The target was L-dopachrome isomerase from Panagrolaimidae.

Target sequence: MPFVKLVTNVPEEKIPQDFNQKFNRLLADIFPGKSYEVFAIDVISNKRYTFGGTSEPSAMLKITAFHIFSPEKNVKYSKAICEFLFSTLQIPGTRILIEFIDIATCNVGFNSSTVQALIDEGNFTTSK

Starting nanobody, numbered sequentially along the chain: QVQLVESGGGVVQPGRSLRLSCAASGSISDIKIMGWYRQAPGKQRELVASIWISDGSTNYADSVKGRFTISRDNSKNTMYLQMNSLKPEDTAVYYCYAFAVGRRLIEEDDKFSYWGQGTQVTVSS

This is the structural model for those sequences.
């Protein structure tokens, strides 16, 4: 169950109306075992956002998930995501910061429980 | 891997039209986005137009809206840029671009952006 938050100074009117769905599709394609339906995606256009003290196109991205992150994979995730954001929003990779936050399944609340508790009960049916 | 080959550049008078073509080969089923960028002397490369392979939705730079049309031929894996009402400021090298991600994935791929070698468009009286 990946949690995804993108904050950018790209104006709202320049972000495609279906950007969340297309970004969701990309992330489902690159994150192993995570299906399209398990993503929570928040995209925020904030004209006050700056990077290096300037308002040139830039973004901050936080991705919190379990079972997918490693040093080697994270390098490739970063490359694919930055090139996607370049091709869709014209944000250069040098102005994109990404947090990959690995979270234990016991620290993810879901369905009035935790993911770990549901796994232990045999009741976790969401694709990884 | 994806290979991109542009064609259709040339020298034309203002107000005339050109059509650029970009032929894609290789792992073309992995392509998610295709587009055209241009670079004039002394300027940075800029987006001209892009197209989403999944649904055909398009995006255009403000400077070309209403004059240029991006399209693709699904059966031939060829993308086109129809450039109408050309102006001297459209003079640039035009590059075909593709963003591609394979299903077997991130661990097997280390290149996601692909560029053609460029084709010159010159608009002059």
């Amino acid at each position: 169950m990946p949690f995804v938050k993108l904050v950018t100074n790209v104006p709202e009117e320049k972000i495609p109306q279906d950007f969340n769905q297309k970004f969701n599709r990309l992330l489902a394609d690159i994150f192993p075992g995570k299906s399209y339906e398990v993503f929570a995606i928040d995209v925020i256009s904030n004209k006050r956002y700056t990077f290096g003290g300037t308002s040139e196109p830039s973004a901050m991205l936080k991705i919190t998930a379990f079972h997918i992150f490693s040093p080697e994979k994270n390098v490739k995730y970063s490359k694919a995501i930055c090139e996607f954001l370049f091709s869709t929003l014209q944000i250069p990779g040098t102005r994109i910061l990404i947090e990959f936050i690995d979270i234990a399944t016991c620290n993810v609340g879901f369905n009035s429980s935790t993911v770990q508790a549901l796994i232990d009960e045999g009741n976790f049916t969401t694709s990884k | 891997q994806v290979q991109l080959v542009e064609s259709g550049g040339g020298v034309v008078q203002p107000g005339r039209s050109l059509r650029l073509s970009c032929a894609a080969s290789g792992s073309i089923s992995d392509i998610k986005i295709m587009g055209w960028y241009r670079q004039a002397p002394g300027k940075q490369r800029e987006l001209v137009a892009s197209i989403w392979i999944s649904d055909g939705s398009t995006n255009y730079a403000d400077s070309v809206k209403g004059r240029f049309t991006i399209s693709r031929d699904n059966s031939k894996n060829t993308m086109y840029l129809q450039m109408n009402s050309l102006k001297p400021e459209d003079t640039a090298v035009y590059y075909c671009y593709a963003f591609a991600v394979g299903r077997r994935l991130i661990e097997e791929d280390d290149k996601f952006s692909y560029w053609g070698q460029g084709t010159q468009v010159t608009v002059s009286s």

All structures and outcomes were computed rather than measured, with the effect of each sequence change inferred from a predicted interface.

## Step 1: positions 99, 106 and 112

Three binder residues in CDR3 were replaced: phenylalanine 99 to valine, isoleucine 106 to threonine and phenylalanine 112 to methionine. On the target, Phe99 had packed against Leu26, Glu83 and Phe84, Ile106 against Ile30, Lys76 and Tyr77, and Phe112 against Lys79, Ala80 and Glu83.

The combination was predicted to be strongly unfavorable for binding and was dropped. No reliable complex emerged, perhaps because too much nonpolar surface was removed from the target's helices at once.

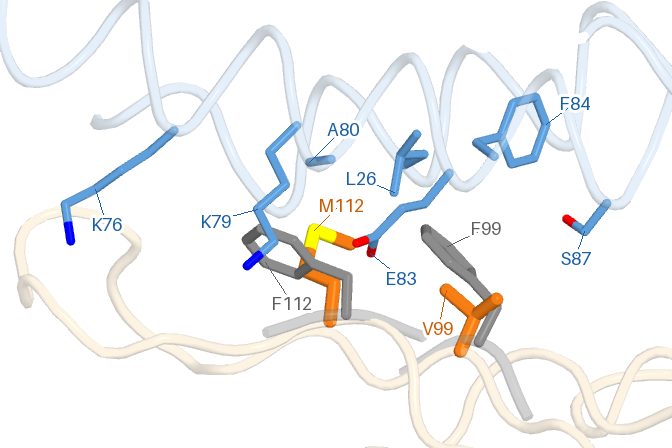
Phenylalanine 112 to methionine and phenylalanine 99 to valine near target Leu26, Lys79, Glu83 and Phe84, with old side chains gray, new ones orange and target residues blue. Throughout, dashed lines are the polar contacts of just the one model drawn; the description keeps to bonds found in a majority of the models.

## Step 2: positions 56 and 57

In CDR2, the replacements were glycine 56 to serine and serine 57 to lysine. Gly56 had no lasting target contact, while Ser57 hydrogen-bonded to target Lys22.

Introducing the pair was predicted to raise binding, and it became the running best. Lys57 formed a salt bridge with target Asp18, Ser56 made no consistent contact, and binder Ile106 stopped packing against target Lys76. The positive charge plausibly offset repulsion between Asp18 and binder Asp55, though it was not tested alone.

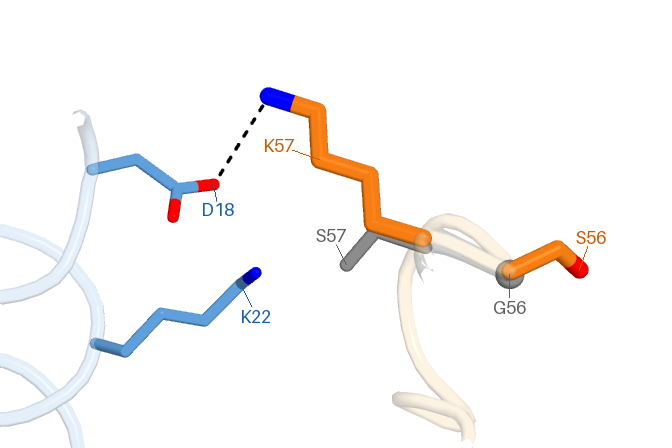
Serine 57 to lysine and glycine 56 to serine, with target Asp18 and Lys22.

## Step 3: positions 99 and 112

This step took phenylalanine 99 to tyrosine and phenylalanine 112 to isoleucine. The old rings met the target at Leu26, Glu83 and Phe84, and at Lys79, Ala80 and Glu83, respectively.

Modelled binding was worse than that of the running best, which stayed. Both new residues kept those packing partners. Tyr99 added a hydrogen bond to the target's Ala80 backbone, while position 112 lost its backbone hydrogen bond to Glu83. Burying a hydroxyl or giving up a flat ring may have cost more than the new bond returned.

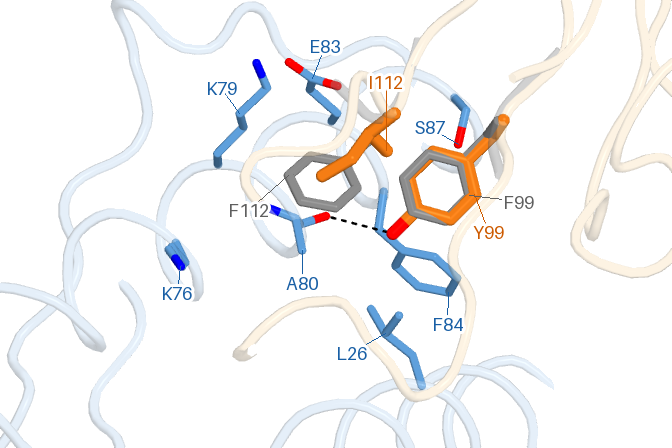
Phenylalanine 99 to tyrosine and phenylalanine 112 to isoleucine, with target Leu26, Lys79, Ala80, Glu83 and Phe84.

## Step 4: positions 109, 110 and 113

Aspartate 109, aspartate 110 and serine 113, all in CDR3, each went to glycine. Asp109 had grazed target Lys76, Asp110 had a backbone hydrogen bond with target Lys79, and Ser113 hydrogen-bonded to target Glu83.

Set against the running best, the variant was superior in predicted binding and took its place. The glycines made little or no contact, and binder Lys32 lost its salt bridge to target Asp29, but binder Tyr97 now packed against Glu83 and hydrogen-bonded to it. A more flexible, less acidic loop may have settled better around that glutamate.

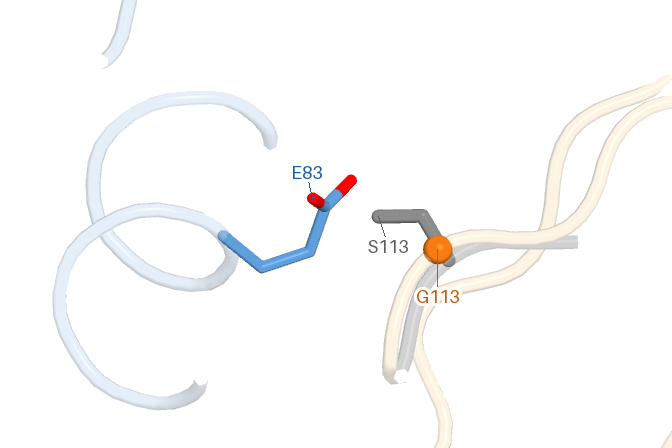
Serine 113 to glycine, with target Glu83.

## Step 5: positions 52 and 97

The replacements were tryptophan 52 to glutamine in CDR2 and tyrosine 97 to glutamine in CDR3. Trp52 lay against target Lys22, Phe84 and Thr88, and Tyr97 against target Glu83, Phe86 and Ser87.

The computed verdict was highly detrimental, and the pair was discarded. The binder could not be placed with confidence. Glutamine can hydrogen-bond, but probably could not replace broad rings beside the target's phenylalanines.

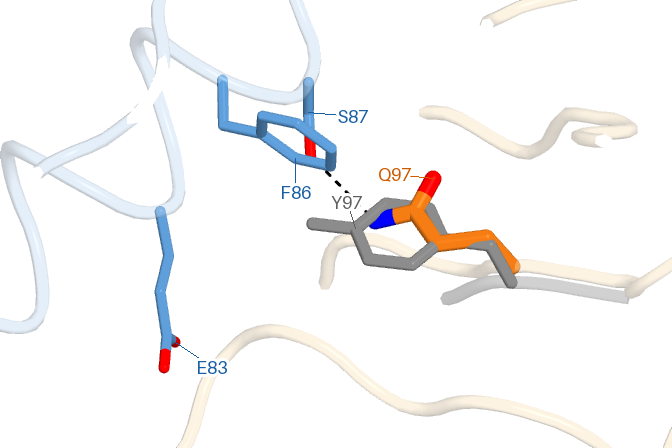
Tyrosine 97 to glutamine, with target Glu83, Phe86 and Ser87.

## Step 6: positions 99 and 110

Next came phenylalanine 99 to tryptophan and glycine 110 to glutamine. Phe99 by now touched target Ser87 as well as Leu26, Glu83 and Phe84, while Gly110 only brushed target Lys79.

The pair was predicted to be very unfavorable for binding and was not kept. No dependable pose was found. Tryptophan may have overfilled its site, or glutamine may have restricted the loop.

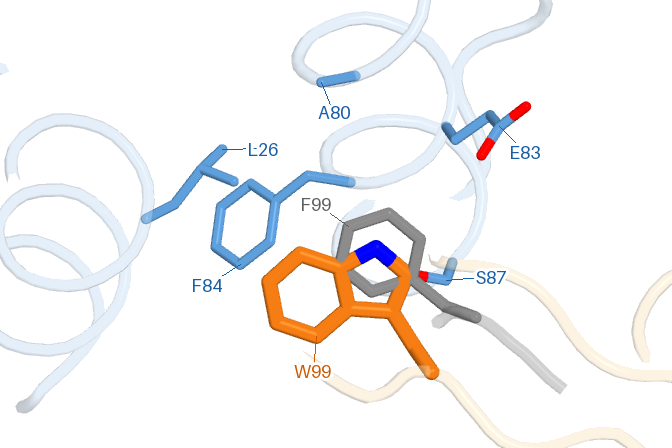
Phenylalanine 99 to tryptophan, with target Leu26, Glu83, Phe84 and Ser87.

## Step 7: positions 101 and 105

In CDR3, the step took valine 101 to isoleucine and leucine 105 to proline. Val101 rested on target Leu26, and Leu105 on target Ile30, Lys76 and Tyr77.

Introducing both was predicted to leave binding about intact, and the running best was unchanged. Ile101 only skimmed Leu26 and Ile30, and Pro105 kept just Ile30. Binder Ile106 picked up Tyr77, possibly compensating for the lost packing.

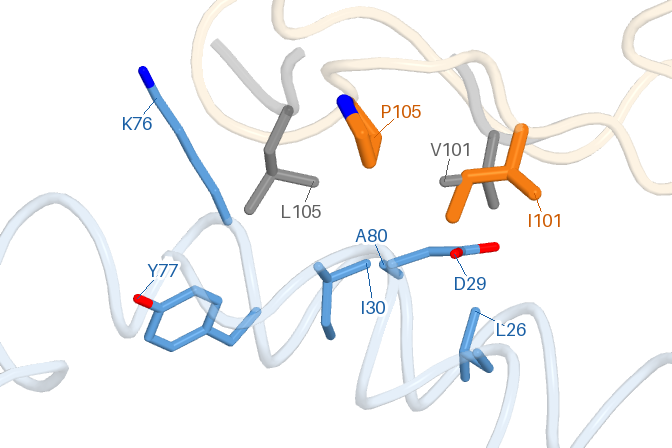
Leucine 105 to proline and valine 101 to isoleucine, with target Leu26, Ile30, Lys76 and Tyr77.

## Step 8: positions 99 and 101

Phenylalanine 99 to aspartate was paired with valine 101 to threonine. Both old residues packed against target Leu26, with Phe99 also reaching Glu83, Phe84 and Ser87.

Predicted binding was far worse than that of the running best, which stood. The complex was too uncertain to read contacts from. Polar groups likely suited this oily patch poorly, and aspartate would have brought a like charge near Glu83.

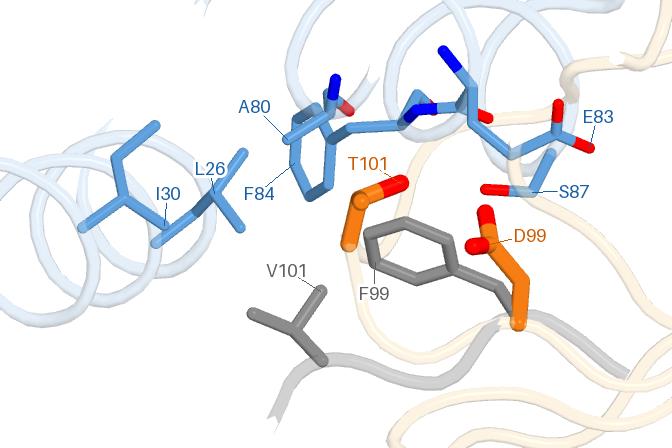
Phenylalanine 99 to aspartate and valine 101 to threonine, laid onto the earlier pose, with target Leu26, Glu83 and Phe84.

## Step 9: positions 99 and 110

The replacements were phenylalanine 99 to leucine and glycine 110 to phenylalanine. Phe99 spanned the target from Leu26 to Ser87, and Gly110 lay lightly against target Lys79.

Compared with the running best, modelled binding was markedly inferior, so neither was retained. Leu99 reached only Glu83 and Phe84, and Phe110 found no stable partner. Binder Lys32 regained target Asp29, but binder Asp62 lost its salt bridge to target Lys14, and Ile106 its backbone hydrogen bond to target Lys76. Hydrophobicity alone seemed insufficient without the right shape and placement.

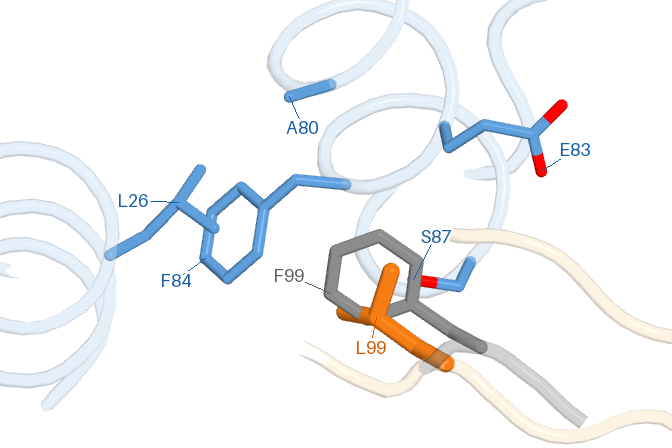
Phenylalanine 99 to leucine, with target Leu26, Glu83, Phe84 and Ser87.

## Step 10: positions 110 and 112

This step took glycine 110 to alanine and phenylalanine 112 to tyrosine. Gly110 grazed target Lys79, and Phe112 covered target Lys79, Ala80 and Glu83.

The predicted verdict was detrimental, and the running best held. Both residues kept the same partners, so the contacts did not explain the decline.

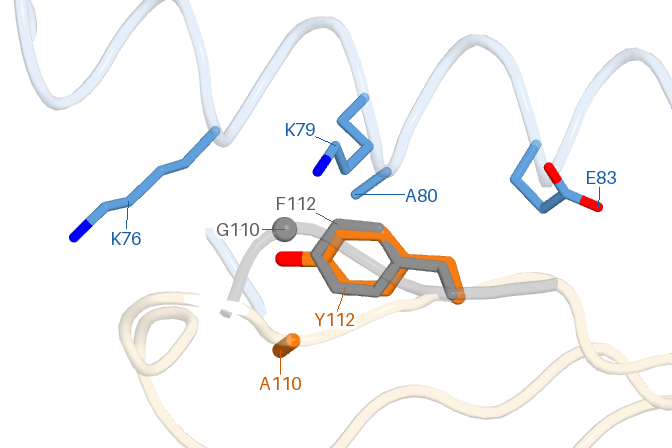
Phenylalanine 112 to tyrosine and glycine 110 to alanine, with target Lys79, Ala80 and Glu83.

## Step 11: positions 106 and 112

Isoleucine 106 to methionine was combined with phenylalanine 112 to histidine. Ile106 made a backbone hydrogen bond with target Lys76, and Phe112 sat on target Lys79, Ala80 and Glu83.

The pair was predicted to be favorable for binding and became the running best. Met106 packed against target Ile30, Lys76, Tyr77 and Ala80, His112 kept the old ring's partners, and binder Gly109 gained a backbone hydrogen bond with Lys79. Flexible methionine may have filled the space between helices better, and a compact polar ring may have suited the charged neighbors. Their contributions could not be separated.

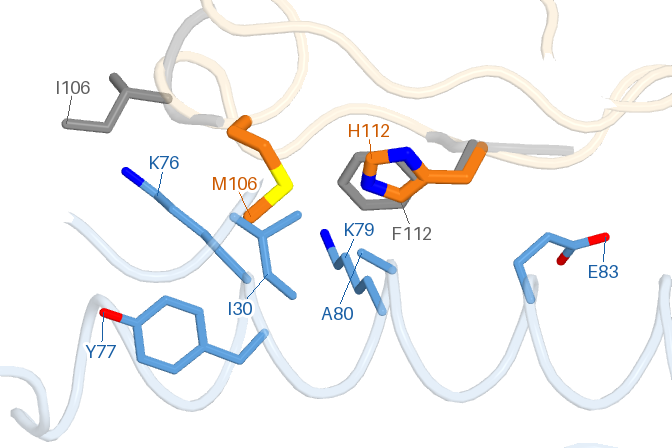
Phenylalanine 112 to histidine and isoleucine 106 to methionine, with target Ile30, Tyr77, Lys79, Ala80 and Glu83.

## Step 12: positions 106 and 113

The replacements were methionine 106 to glutamate and glycine 113 to glutamate. Met106 nestled among target Ile30, Lys76, Tyr77 and Ala80, while Gly113 just met target Glu83.

Introducing them was predicted to lower binding sharply, and they were dropped. No credible pose remained. One carboxylate would have entered a largely nonpolar site, and the other may have repelled Glu83.

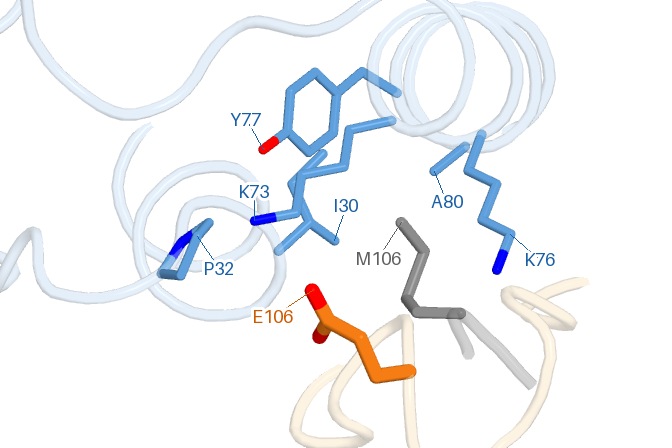
Methionine 106 to glutamate, with target Ile30, Lys76, Tyr77 and Ala80.

## Step 13: positions 52 and 112

Tryptophan 52 to aspartate accompanied histidine 112 to tyrosine. Trp52 covered target Lys22, Phe84 and Thr88, and His112 covered target Lys79, Ala80 and Glu83.

Computed binding was worse than that of the running best, which was kept. Asp52 formed a salt bridge with Lys22 but gave up Phe84 and Thr88. Tyr112 retained its partners, though Met106 lost its packing on Ala80 and Gly109 its bond with Lys79. The salt bridge apparently did not repay these losses.

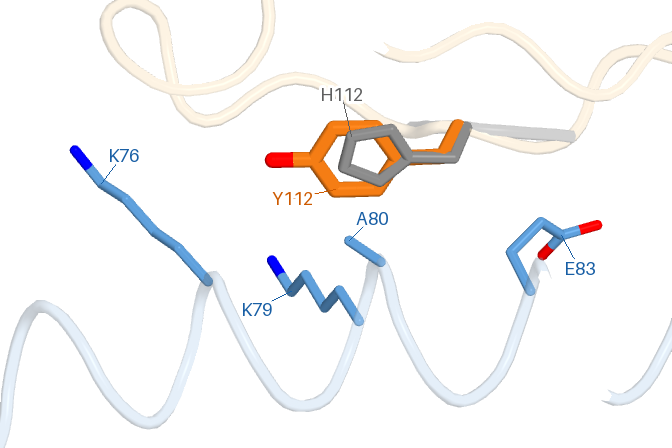
Histidine 112 to tyrosine, with target Lys79, Ala80 and Glu83.

## Step 14: positions 33, 52 and 97

The step took isoleucine 33 to proline in CDR1, tryptophan 52 to asparagine and tyrosine 97 to asparagine. On the target, Ile33 brushed Ser87 and Thr88, Trp52 met Lys22, Phe84 and Thr88, and Tyr97 met Glu83, Phe86 and Ser87.

Against the running best, predicted binding was greatly inferior, and the variant was set aside. Its placement was unreliable. As in step 5, small amides probably could not stand in for the rings, and proline may also have strained the backbone.

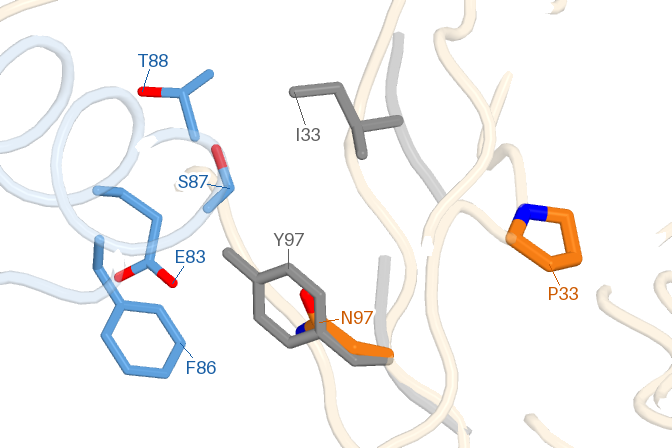
Tyrosine 97 to asparagine and isoleucine 33 to proline, laid onto the earlier pose, with target Glu83, Phe86, Ser87 and Thr88.

## Step 15: positions 99 and 106

The replacements were phenylalanine 99 to lysine and methionine 106 to lysine. Their old partners included target Leu26 and Phe84 for Phe99, and target Ile30 and Tyr77 for Met106.

The modelled verdict was severely detrimental, and neither was carried forward. No trustworthy complex formed. Burying charges in these nonpolar sites was likely costly, even with target Glu83 nearby.

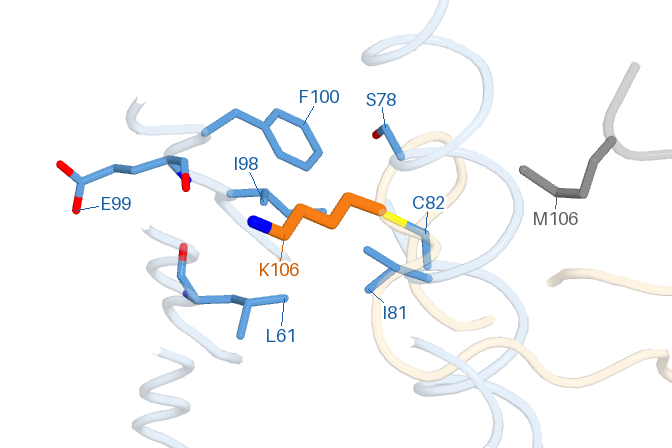
Methionine 106 to lysine, laid onto the earlier pose, with target residues including Ser78, Ile81 and Cys82.

## Step 16: positions 97 and 101

Tyrosine 97 to isoleucine was paired with valine 101 to leucine. Tyr97 hydrogen-bonded to target Glu83 and packed against Phe86 and Ser87, while Val101 touched target Leu26.

The pair was predicted to be strongly unfavorable for binding and was discarded. Ile97 held no lasting contact, whereas Leu101 reached target Leu26, Asp29 and Ile30. Binder Ile33 and Tyr37 gained contacts, but Asp62 lost target Lys14. The gains seemingly could not replace tyrosine's reach and hydrogen bond.

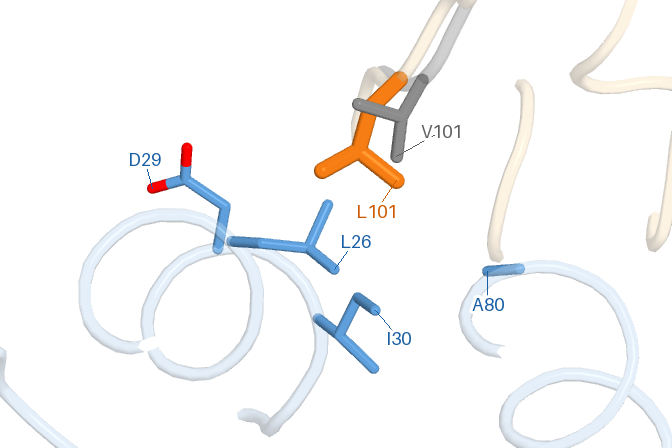
Valine 101 to leucine, with target Leu26, Asp29 and Ile30.

## Step 17: positions 99 and 110

This step took phenylalanine 99 to lysine and glycine 110 to tyrosine. Phe99 lay on target Leu26, Glu83, Phe84 and Ser87, and Gly110 at the edge of target Lys79.

Introducing both was expected to lower binding steeply, and the running best stood. The pose was again uncertain. A buried lysine was a plausible cause, as was added bulk at position 110.

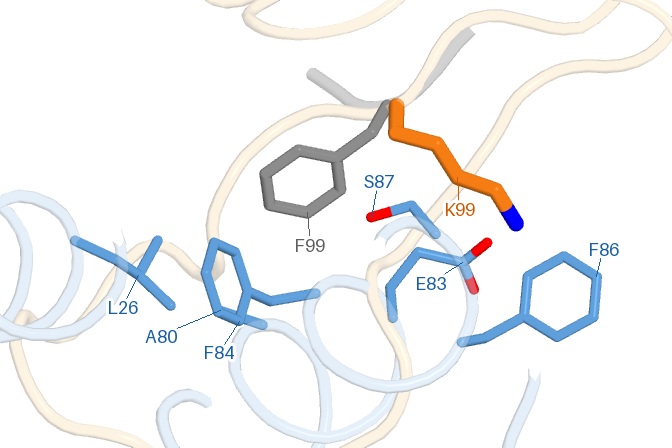
Phenylalanine 99 to lysine, laid onto the earlier pose, with target Leu26, Glu83, Phe84 and Ser87.

## Step 18: positions 97, 99 and 101

The replacements were tyrosine 97 to histidine, phenylalanine 99 to valine and valine 101 to isoleucine. On the target, Tyr97 engaged Glu83, Phe86 and Ser87, Phe99 engaged Leu26, Glu83, Phe84 and Ser87, and Val101 engaged Leu26.

Predicted binding was worse than that of the running best, and none was kept. His97 preserved the Glu83 hydrogen bond and Phe86 packing, and Ile101 stayed on Leu26. Val99 reached only Glu83, and Gly109 lost its bond with target Lys79. Thinner packing probably accounted for the decline, perhaps softened by histidine's partial mimicry of tyrosine.

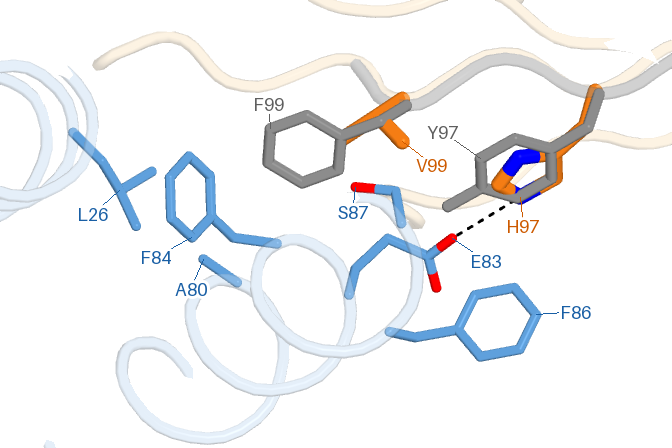
Phenylalanine 99 to valine and tyrosine 97 to histidine, with target Leu26, Glu83, Phe84, Phe86 and Ser87.

## What the predictions favored

The overall best was the step 11 design, which also carried the replacements from steps 2 and 4. It had a confidently modelled interface and far better predicted binding than the start.

Final sequence: QVQLVESGGGVVQPGRSLRLSCAASGSISDIKIMGWYRQAPGKQRELVASIWISDSKTNYADSVKGRFTISRDNSKNTMYLQMNSLKPEDTAVYYCYAFAVGRRLMEEGGKHGYWGQGTQVTVSS

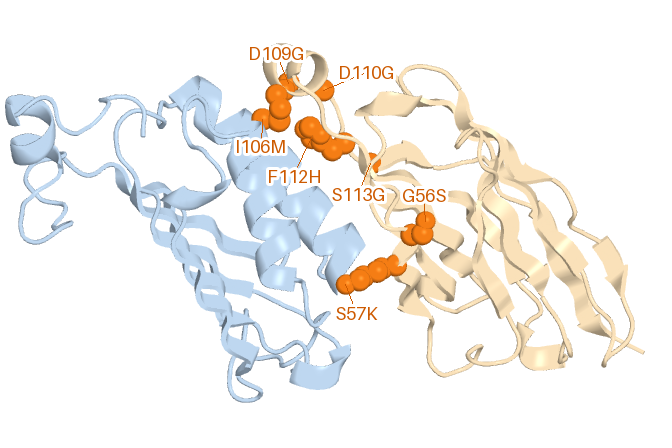
The final complex, with the target pale blue, the binder pale orange and side chains differing from the start as orange spheres.

Replacements always came in groups, so preferences at single positions remained inferences. The predictions favored aromatic cover on the target's helices: binder Phe99 over Leu26 and Phe84, Trp52 over Phe84 and Thr88, and Tyr97 over Phe86 with a hydrogen bond to Glu83. Framework Tyr37 and Trp115 also packed against target Phe86.

They further favored a flexible nonpolar residue at binder position 106 between target Ile30 and Tyr77, a small hydrophobic one at 101, a compact ring at 112, and glycines at 109, 110 and 113. Charges fitted at the rim, where binder Lys57, Asp55 and Asp62 paired with target Asp18, Lys22 and Lys14, respectively.

The predictions argued against charges at binder positions 99 and 106, any tested substitute for Phe99, loss of the rings at 52 and 97, and added bulk at 110.